Researcher: The target is the mRNA interferase MazF from Halobacteria: MSSVSRGDVVWVTFPDPDDIPDEEFENPHPAVVVQNDTRNQRYDTTIVAPLTTSQDSPEEFADVAVPSTSEGVEEDSIAKLGMLSTVSVPGRIMDQSENSDVWKMGELSASKMNEIEARLEVLLGIA

The starting design is a 77-residue minibinder: MKKVSEKEIKEIKKAYDKLKKEGKKVSISKLSKETGLSAQEVAYGIYQLEKSGEIEIPDNMKKVIHSLEKFLKRQNQ

Folding the sequences together gives this model.
Amino acid sequence: MSSVSRGDVVWVTFPDPDDIPDEEFENPHPAVVVQNDTRNQRYDTTIVAPLTTSQDSPEEFADVAVPSTSEGVEEDSIAKLGMLSTVSVPGRIMDQSENSDVWKMGELSASKMNEIEARLEVLLGIA
Amino acid sequence: MKKVSEKEIKEIKKAYDKLKKEGKKVSISKLSKETGLSAQEVAYGIYQLEKSGEIEIPDNMKKVIHSLEKFLKRQNQ
């Protein structure tokens, strides 16, 4: 059973391909939960989008700005919707584990999550 | 917050020192592989080792460890 909710900002350990360094992508890495809560409540996997620092402006349709002044992130970020990953919650999401709350950095506003959802519909070929 | 034992912290320190001696980048993923501990356990151990002055946090871990520190401070209230 997943202990995360849609919009949660969490730390995720993404798979390391053969220890080849990715200078812009270190583990654990911040990410936002985009999977709906029906599945989050039912299964031990969720779907996340990585959050990078916003030192660069969003440069493509799949990049959504996440300002720290309005959103539950520690610094201005970009949600990378082109890099969705399905991850095991107990295996990959840093938390206080089995009997306590997830180590939740914060959460995105409903408005930001609606923006992300609209972008995902286009990116996934639904709309 | 899941804590690690003093034994596990020593294992993390041993792995940290091994990677530094070999000239390898120290990361939570590599420490997890070396110790068999989860990323959460490694993060907590690194926080404790830095707090005790035994290591300096590598640049690539500063965001996650500082976030952990903030989280732990909120739990004390």

How does it sit?

Modeller: The predictions cannot place it on the target with any confidence. Every structure and binding outcome here is computed, with nothing measured. Each design is compared with the incumbent, the best so far, and all changes are to the binder.

Researcher: Does K25A+K33R+V64T make it a better binder?

Modeller: No, a worse one, by prediction. A loop loses a lysine, helix 2 keeps its charge, and helix 4 gains a hydroxyl. With no reliable placement before or after, contacts cannot explain the drop.

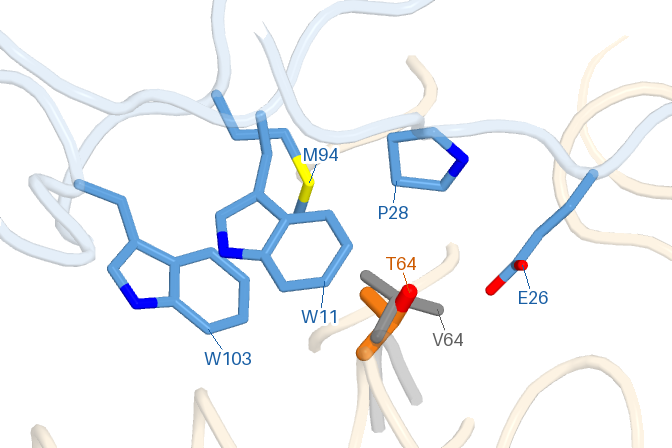
V64T near target Trp11, Met94 and Trp103, with the old side chain gray, the new one orange and target residues blue. Throughout, dashed lines are the polar contacts of just the one model drawn; the text follows the consensus of the predictions, so the two can differ.

Researcher: Tighter or looser binding after S67F+L68Y?

Modeller: Looser, as modelled. Two neighbouring aromatic rings on helix 4 add surface that could be buried, yet the binder finds no definite site.

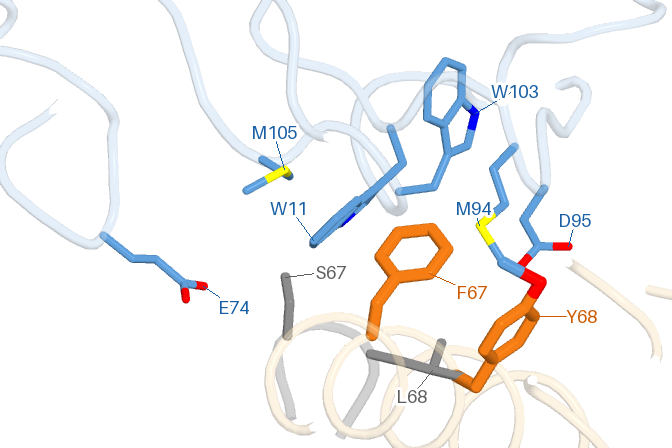
S67F+L68Y with target Trp11, Met94, Trp103 and Met105.

Researcher: Is Q40L+F71I bad news for binding?

Modeller: Yes, predicted binding suffers. Aliphatic side chains replace an amide on helix 3 and a ring on helix 4, and the pose stays uncertain.

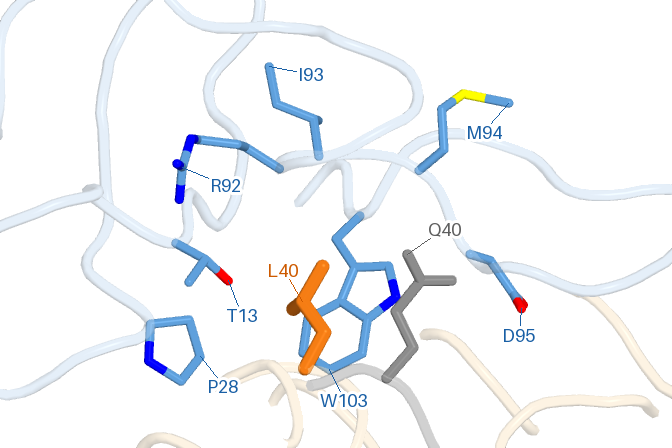
Q40L with target Thr13, Ile93 and Met94.

Researcher: How would you categorise A39V+Q40E+L68F?

Modeller: Affinity-reducing, in the predictions. Helix 3 gains a branched side chain and an acid, and helix 4 a ring. Extra negative charge may suit this acidic target poorly, but there is no trustworthy pose to check.

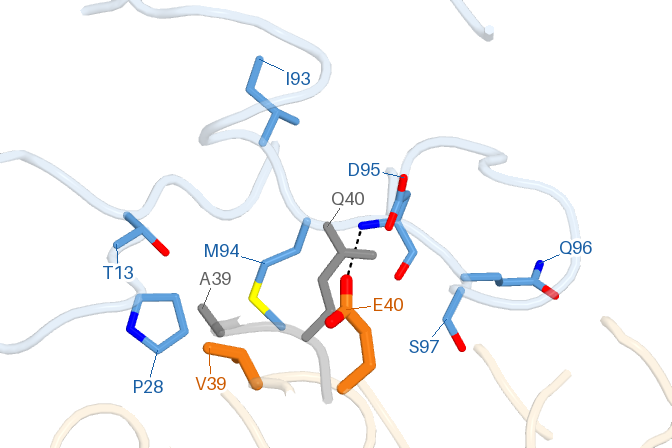
Q40E+A39V with target Thr13, Met94 and Asp95.

Researcher: Could M1Y+Q40N give a tighter hold?

Modeller: No, the expected hold stays similar. An aromatic first residue and a shorter amide on helix 3 leave the placement unresolved.

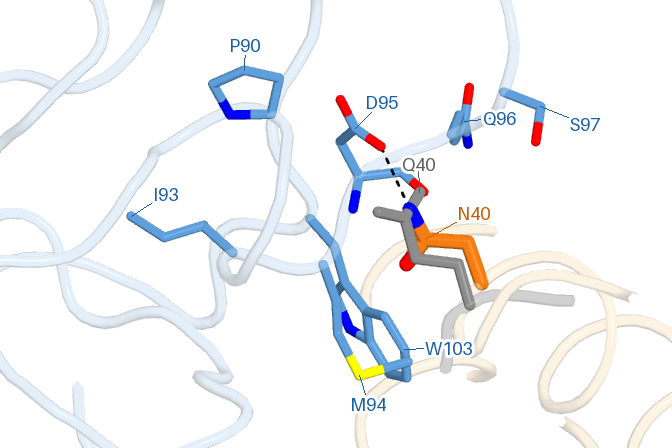
Q40N with target Ile93, Met94 and Gln96.

Researcher: Does S29E+A39E+N60V improve the binder?

Modeller: No, it is predicted to be worse. Helices 2 and 3 each gain an acid, while a loop loses an amide able to hydrogen-bond. Charge repulsion is plausible, though no dependable contacts show it.

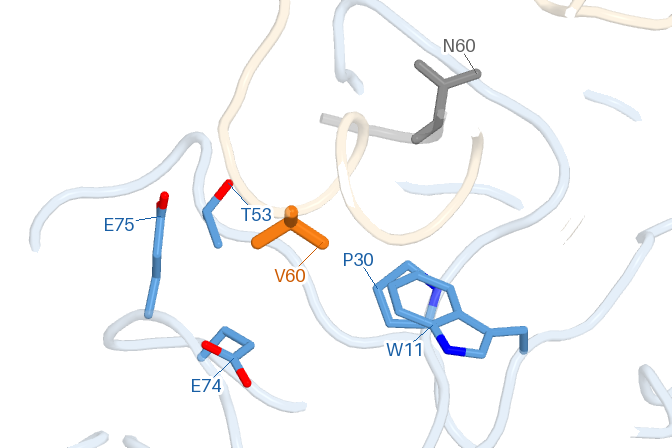
N60V with target Trp11, Glu74 and Glu75, the old binder laid onto the new pose.

Researcher: Tighter or looser with K63Y+F71D?

Modeller: Looser, by the computation. Helix 4 gives up a positive charge and trades a hydrophobic ring for an acid. The binder still has no clear seat.

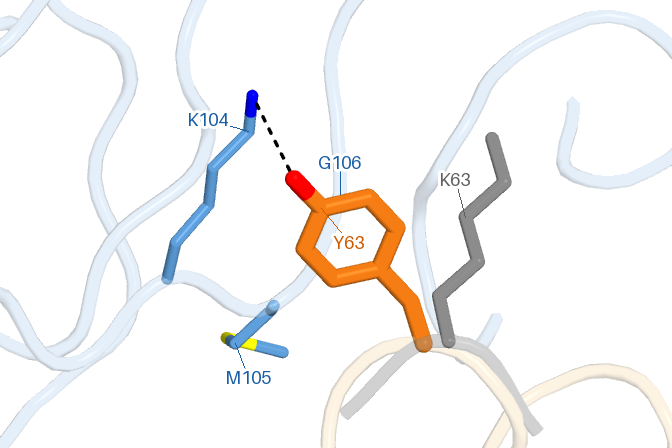
K63Y with target Lys104, Met105 and Gly106, the old binder laid onto the new pose.

Researcher: Does Q40V+F71G spell trouble for binding?

Modeller: Yes, modelled binding weakens. Valine on helix 3 and glycine on helix 4 both tend to favor helices less than what they replace, but without a firm pose the cause is open. The starting design remains the incumbent.

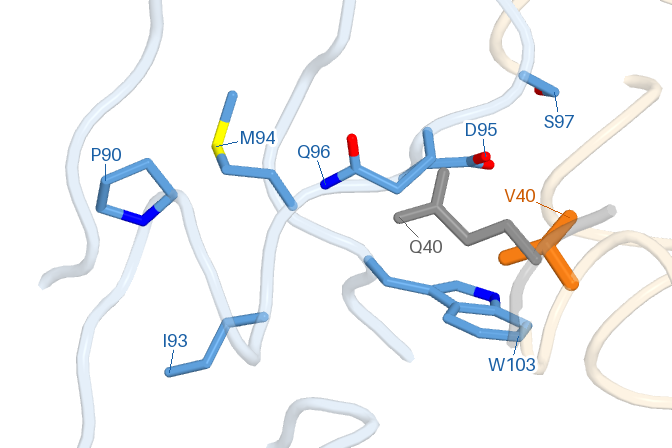
Q40V with target Ile93, Met94 and Gln96.

Researcher: Is K63R+V64F+F71L affinity-enhancing, reducing or neutral?

Modeller: Strongly affinity-enhancing, as predicted, and helix 4 now docks convincingly. Binder Arg63 forms salt bridges with target Glu26 and Glu75. Binder Phe64 nestles against target Trp11, Pro28, Met94 and Trp103, while binder Leu71 meets target Gln96 and Trp103.

A ring filling a hydrophobic patch, beside an arginine spanning two acids, plausibly anchors the helix. The credit cannot be divided, and all three changes enter the new incumbent.

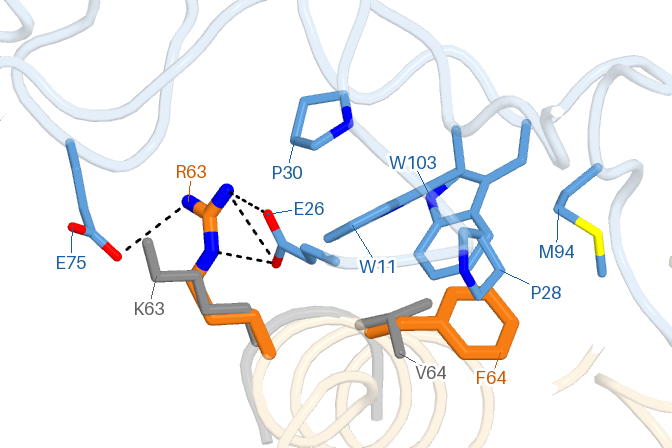
V64F+K63R with target Trp11, Glu26, Pro28, Glu75, Met94 and Trp103.

Researcher: Could K2L+I28R strengthen the hold?

Modeller: No, the predicted hold is far looser and the pose becomes uncertain. Binder Lys2, in a loop, had no lasting contact, but Ile28 on helix 2 rested against target Asn27 and Pro28. A long, charged arginine may fit that spot badly, though it is not tested alone.

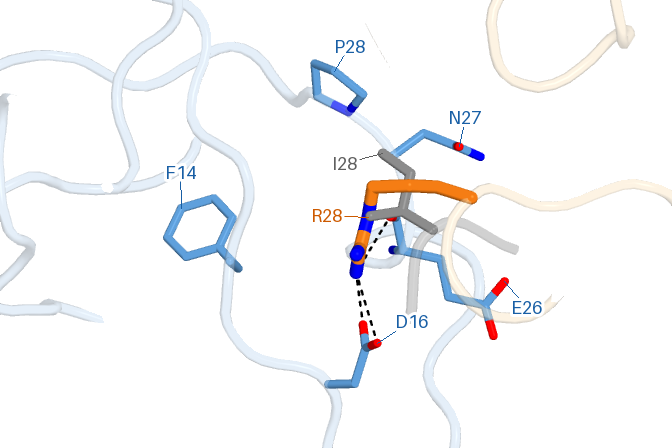
I28R with target Glu26, Asn27 and Pro28.

Researcher: Does K2E+K3R+F64R make a better binder?

Modeller: No, a far worse one in the model, with no reliable pose. Near the binder's N-terminus, position 2 reverses charge and arginine replaces Lys3, which touched target Ser97. The likelier problem is position 64, where a charge replaces the ring lying on the target's tryptophans.

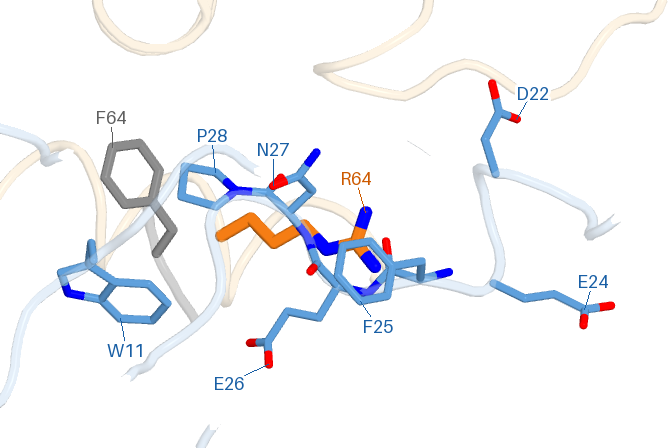
F64R with target Trp11, Glu26 and Pro28, the variant laid onto the earlier design's pose.

Researcher: Tighter or looser after A39N+Q40F?

Modeller: Tighter, by prediction, so both helix 3 changes are carried forward. Binder Ala39 touched target Thr13, whereas Asn39 hydrogen-bonds to the backbone of target Gly91 and lies against Met94. Binder Gln40 bonded to the backbone of target Pro90 and Ile93, whereas Phe40 spreads along the target loop from Asp95 to Glu98. The pair seems to share the work, an amide for the backbone and a ring for broad packing.

The pose also shifts. Binder Ser29 trades its hydrogen bond with target Asp16 for one with Arg92, and binder Lys24 reaches target Asp18, while binder Lys30 loses its salt bridge to target Glu23.

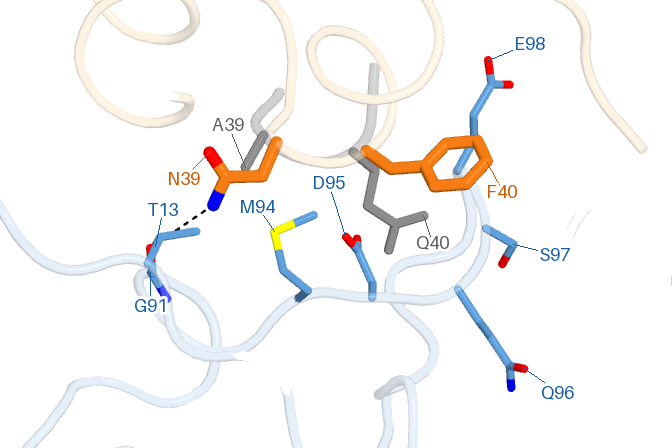
Q40F+A39N with target Gly91, Met94 and Asp95 to Glu98, the old binder laid onto the new pose.

Researcher: Is S27W+L68Y bad news?

Modeller: Yes, computed binding suffers badly. In a binder loop, Ser27 only grazed target Asp16 and Asn27. Tryptophan packs against both and Pro17, and hydrogen-bonds to Asp16. On helix 4, Tyr68 touches target Trp103 as leucine did.

However, binder Lys24 and Lys30 both lose target Asp18, including Lys30's salt bridge there. The added bulk may disturb that acidic loop, so new contacts need not mean a better fit.

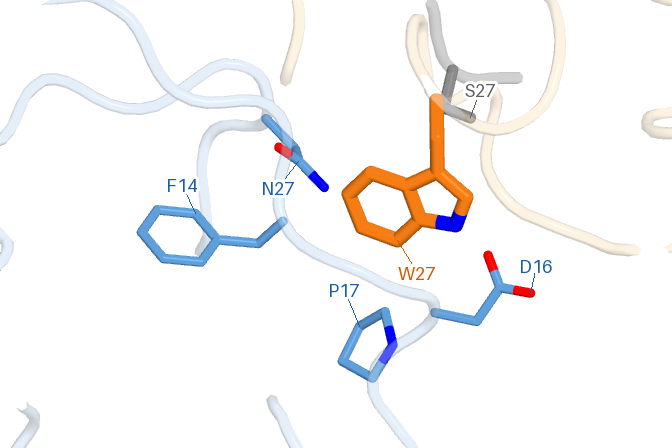
S27W with target Asp16, Pro17 and Asn27.

Researcher: Which category does E41R+L71F fall into?

Modeller: Strongly affinity-reducing, as modelled. Binder Glu41 on helix 3 sat near the like-charged target Glu98, and arginine removes that repulsion but finds no partner. Binder Phe71 keeps target Trp103 but loses Gln96, which leucine reached.

Binder Gln75 also loses its bond to the target's Gln96 backbone, and binder Phe40 and Lys24 lose target Glu98 and Asp18 respectively. The rigid ring may fit this edge less well, though the arginine could share the blame.

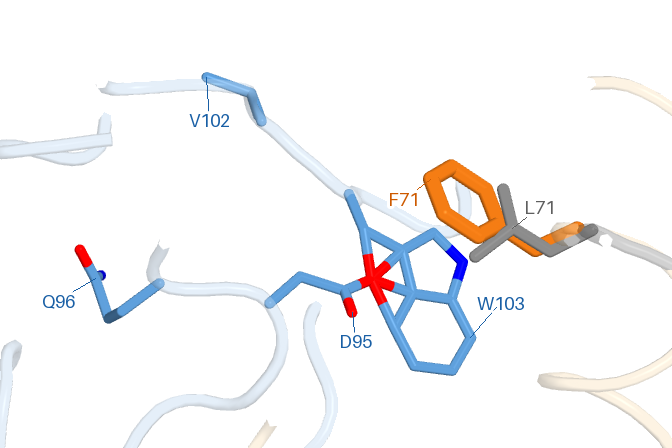
L71F with target Gln96 and Trp103.

Researcher: Could K30R+F40H tighten the hold?

Modeller: No, a looser hold is expected. On helix 2, position 30 moves its salt bridge from target Asp18 to Glu23. Binder His40 leaves the stretch that phenylalanine covered, hydrogen-bonding to target Thr13 and packing along Gly91 to Met94.

As the pose shifts, binder Lys24, Ser29 and Asn39 lose target Asp18, Arg92 and Met94 respectively. The new polar contacts apparently do not repay those losses.

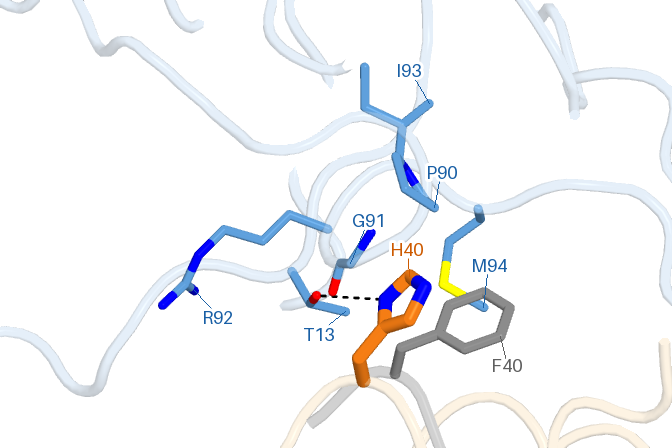
F40H with target Thr13 and Gly91 to Met94, the old binder laid onto the new pose.

Researcher: Does Q48K+H66K make this a better binder?

Modeller: Yes, the predictions say it does, and it becomes the incumbent. Contacts do not explain this: neither position, on helices 3 and 4, steadily touches the target before or after, and binder Lys24 loses target Asp18. Added positive charge may attract the acidic target from a distance, or lysine may support the helices.

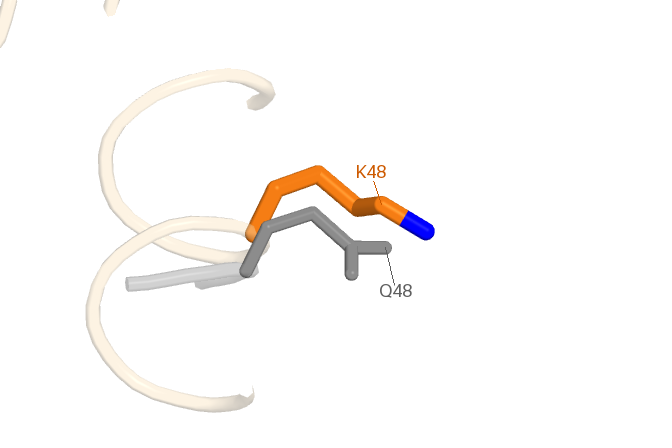
Q48K, with no target residue close enough to be drawn.

Researcher: Tighter or looser following S29I+N60K+F64L?

Modeller: Far looser, as computed, and the pose shifts. At binder position 29, isoleucine swaps the hydrogen bond to target Arg92 for packing against Thr13 and Glu26. In its loop, binder Asn60 bonded to the backbone of target Asp22 and Phe25, and its own backbone paired with target Asn27. Lysine gives all that up for a salt bridge to target Glu24.

Binder Leu64 keeps phenylalanine's four partners but may fill the space less fully. Binder Lys25 and Asn39 lose bonds to the target backbone too. That lost network could be the main cost, but no change is isolated.

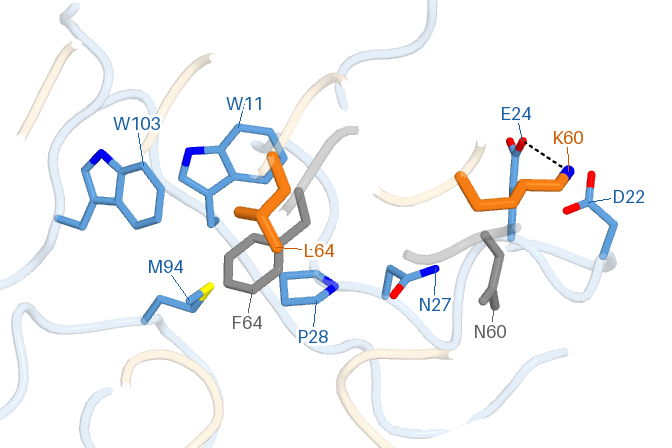
F64L+N60K with target Trp11, Asp22, Glu24, Asn27 and Trp103.

Researcher: Does M1N+F64E hurt binding?

Modeller: Yes, predicted binding falls sharply and the binder can no longer be placed reliably. Its Met1 had no regular partner, which points to position 64. Burying glutamate against target Trp11, Pro28, Met94 and Trp103 should be costly, and the earlier design with arginine there also lost its pose.

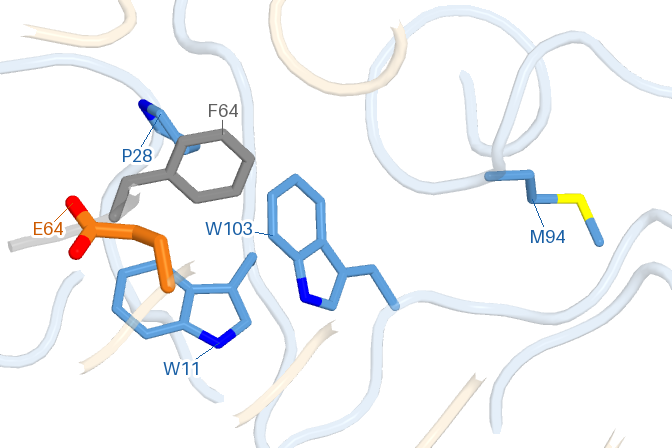
F64E with target Trp11, Pro28, Met94 and Trp103.

Researcher: How would you classify S29L+I57V?

Modeller: Affinity-enhancing, by prediction, and both changes stay. On helix 2, binder Leu29 gives up serine's hydrogen bond to target Arg92 and settles against Thr13, Phe14 and Pro15. Binder Lys24 regains target Asp18, while loop position 57 stays clear of the target.

Burying leucine on this largely nonpolar patch is the likely gain. Isoleucine reached different partners, but came with other changes, so the two cannot be compared cleanly.

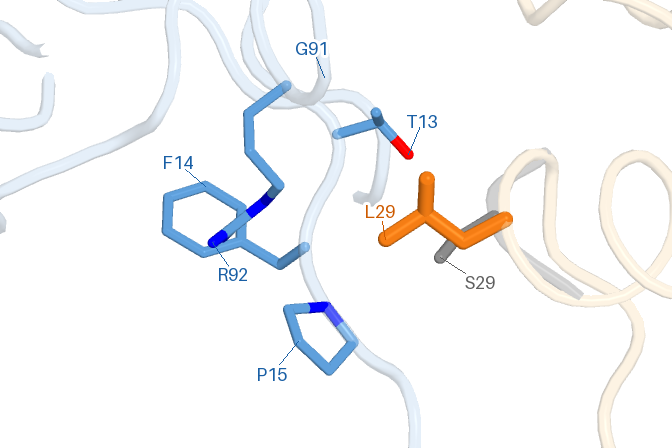
S29L with target Thr13, Phe14, Pro15 and Arg92.

Researcher: Which design is best overall?

Modeller: That last one, with S29L+A39N+Q40F+Q48K+I57V+K63R+V64F+H66K+F71L. It is predicted to bind far better than the start, through a confidently modelled interface.

Its sequence is: MKKVSEKEIKEIKKAYDKLKKEGKKVSILKLSKETGLSNFEVAYGIYKLEKSGEIEVPDNMKRFIKSLEKLLKRQNQ

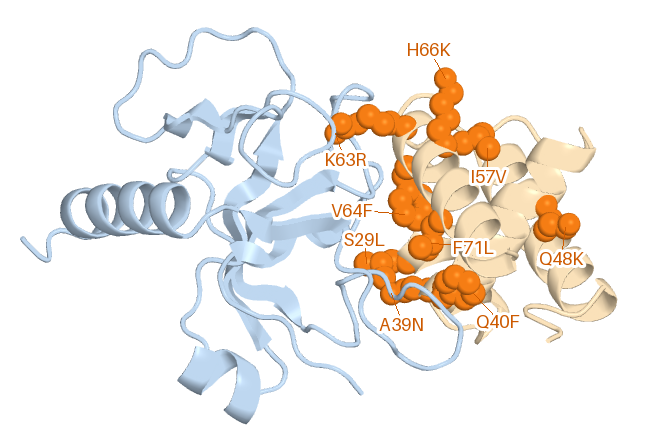
The whole final complex, with the target pale blue, the binder pale orange and side chains that differ from the start as orange spheres.

Researcher: What does this target want from a binder?

Modeller: The predictions favor a hydrophobic anchor on helix 4, with Phe64 on target Trp11, Pro28, Met94 and Trp103, and Leu68 and Leu71 also against Trp103. Beside it, they favor Arg63 bridging target Glu26 and Glu75.

Around that anchor, they favor binder Phe40 along target Asp95 to Glu98, binder Ile28 on target Pro28, and binder Leu29 on target Thr13 to Pro15. Short amides at binder positions 39 and 60 bond to the target backbone, binder Lys30 pairs with target Asp18, and extra lysines outside the interface may help.

They disfavor designs with a charge at binder position 64 or 28, bulky rings at 27 and 68, a ring at 71, or a salt bridge gained at the cost of Asn60's backbone bonds. Because the changes came in groups, each single-position preference remains an inference.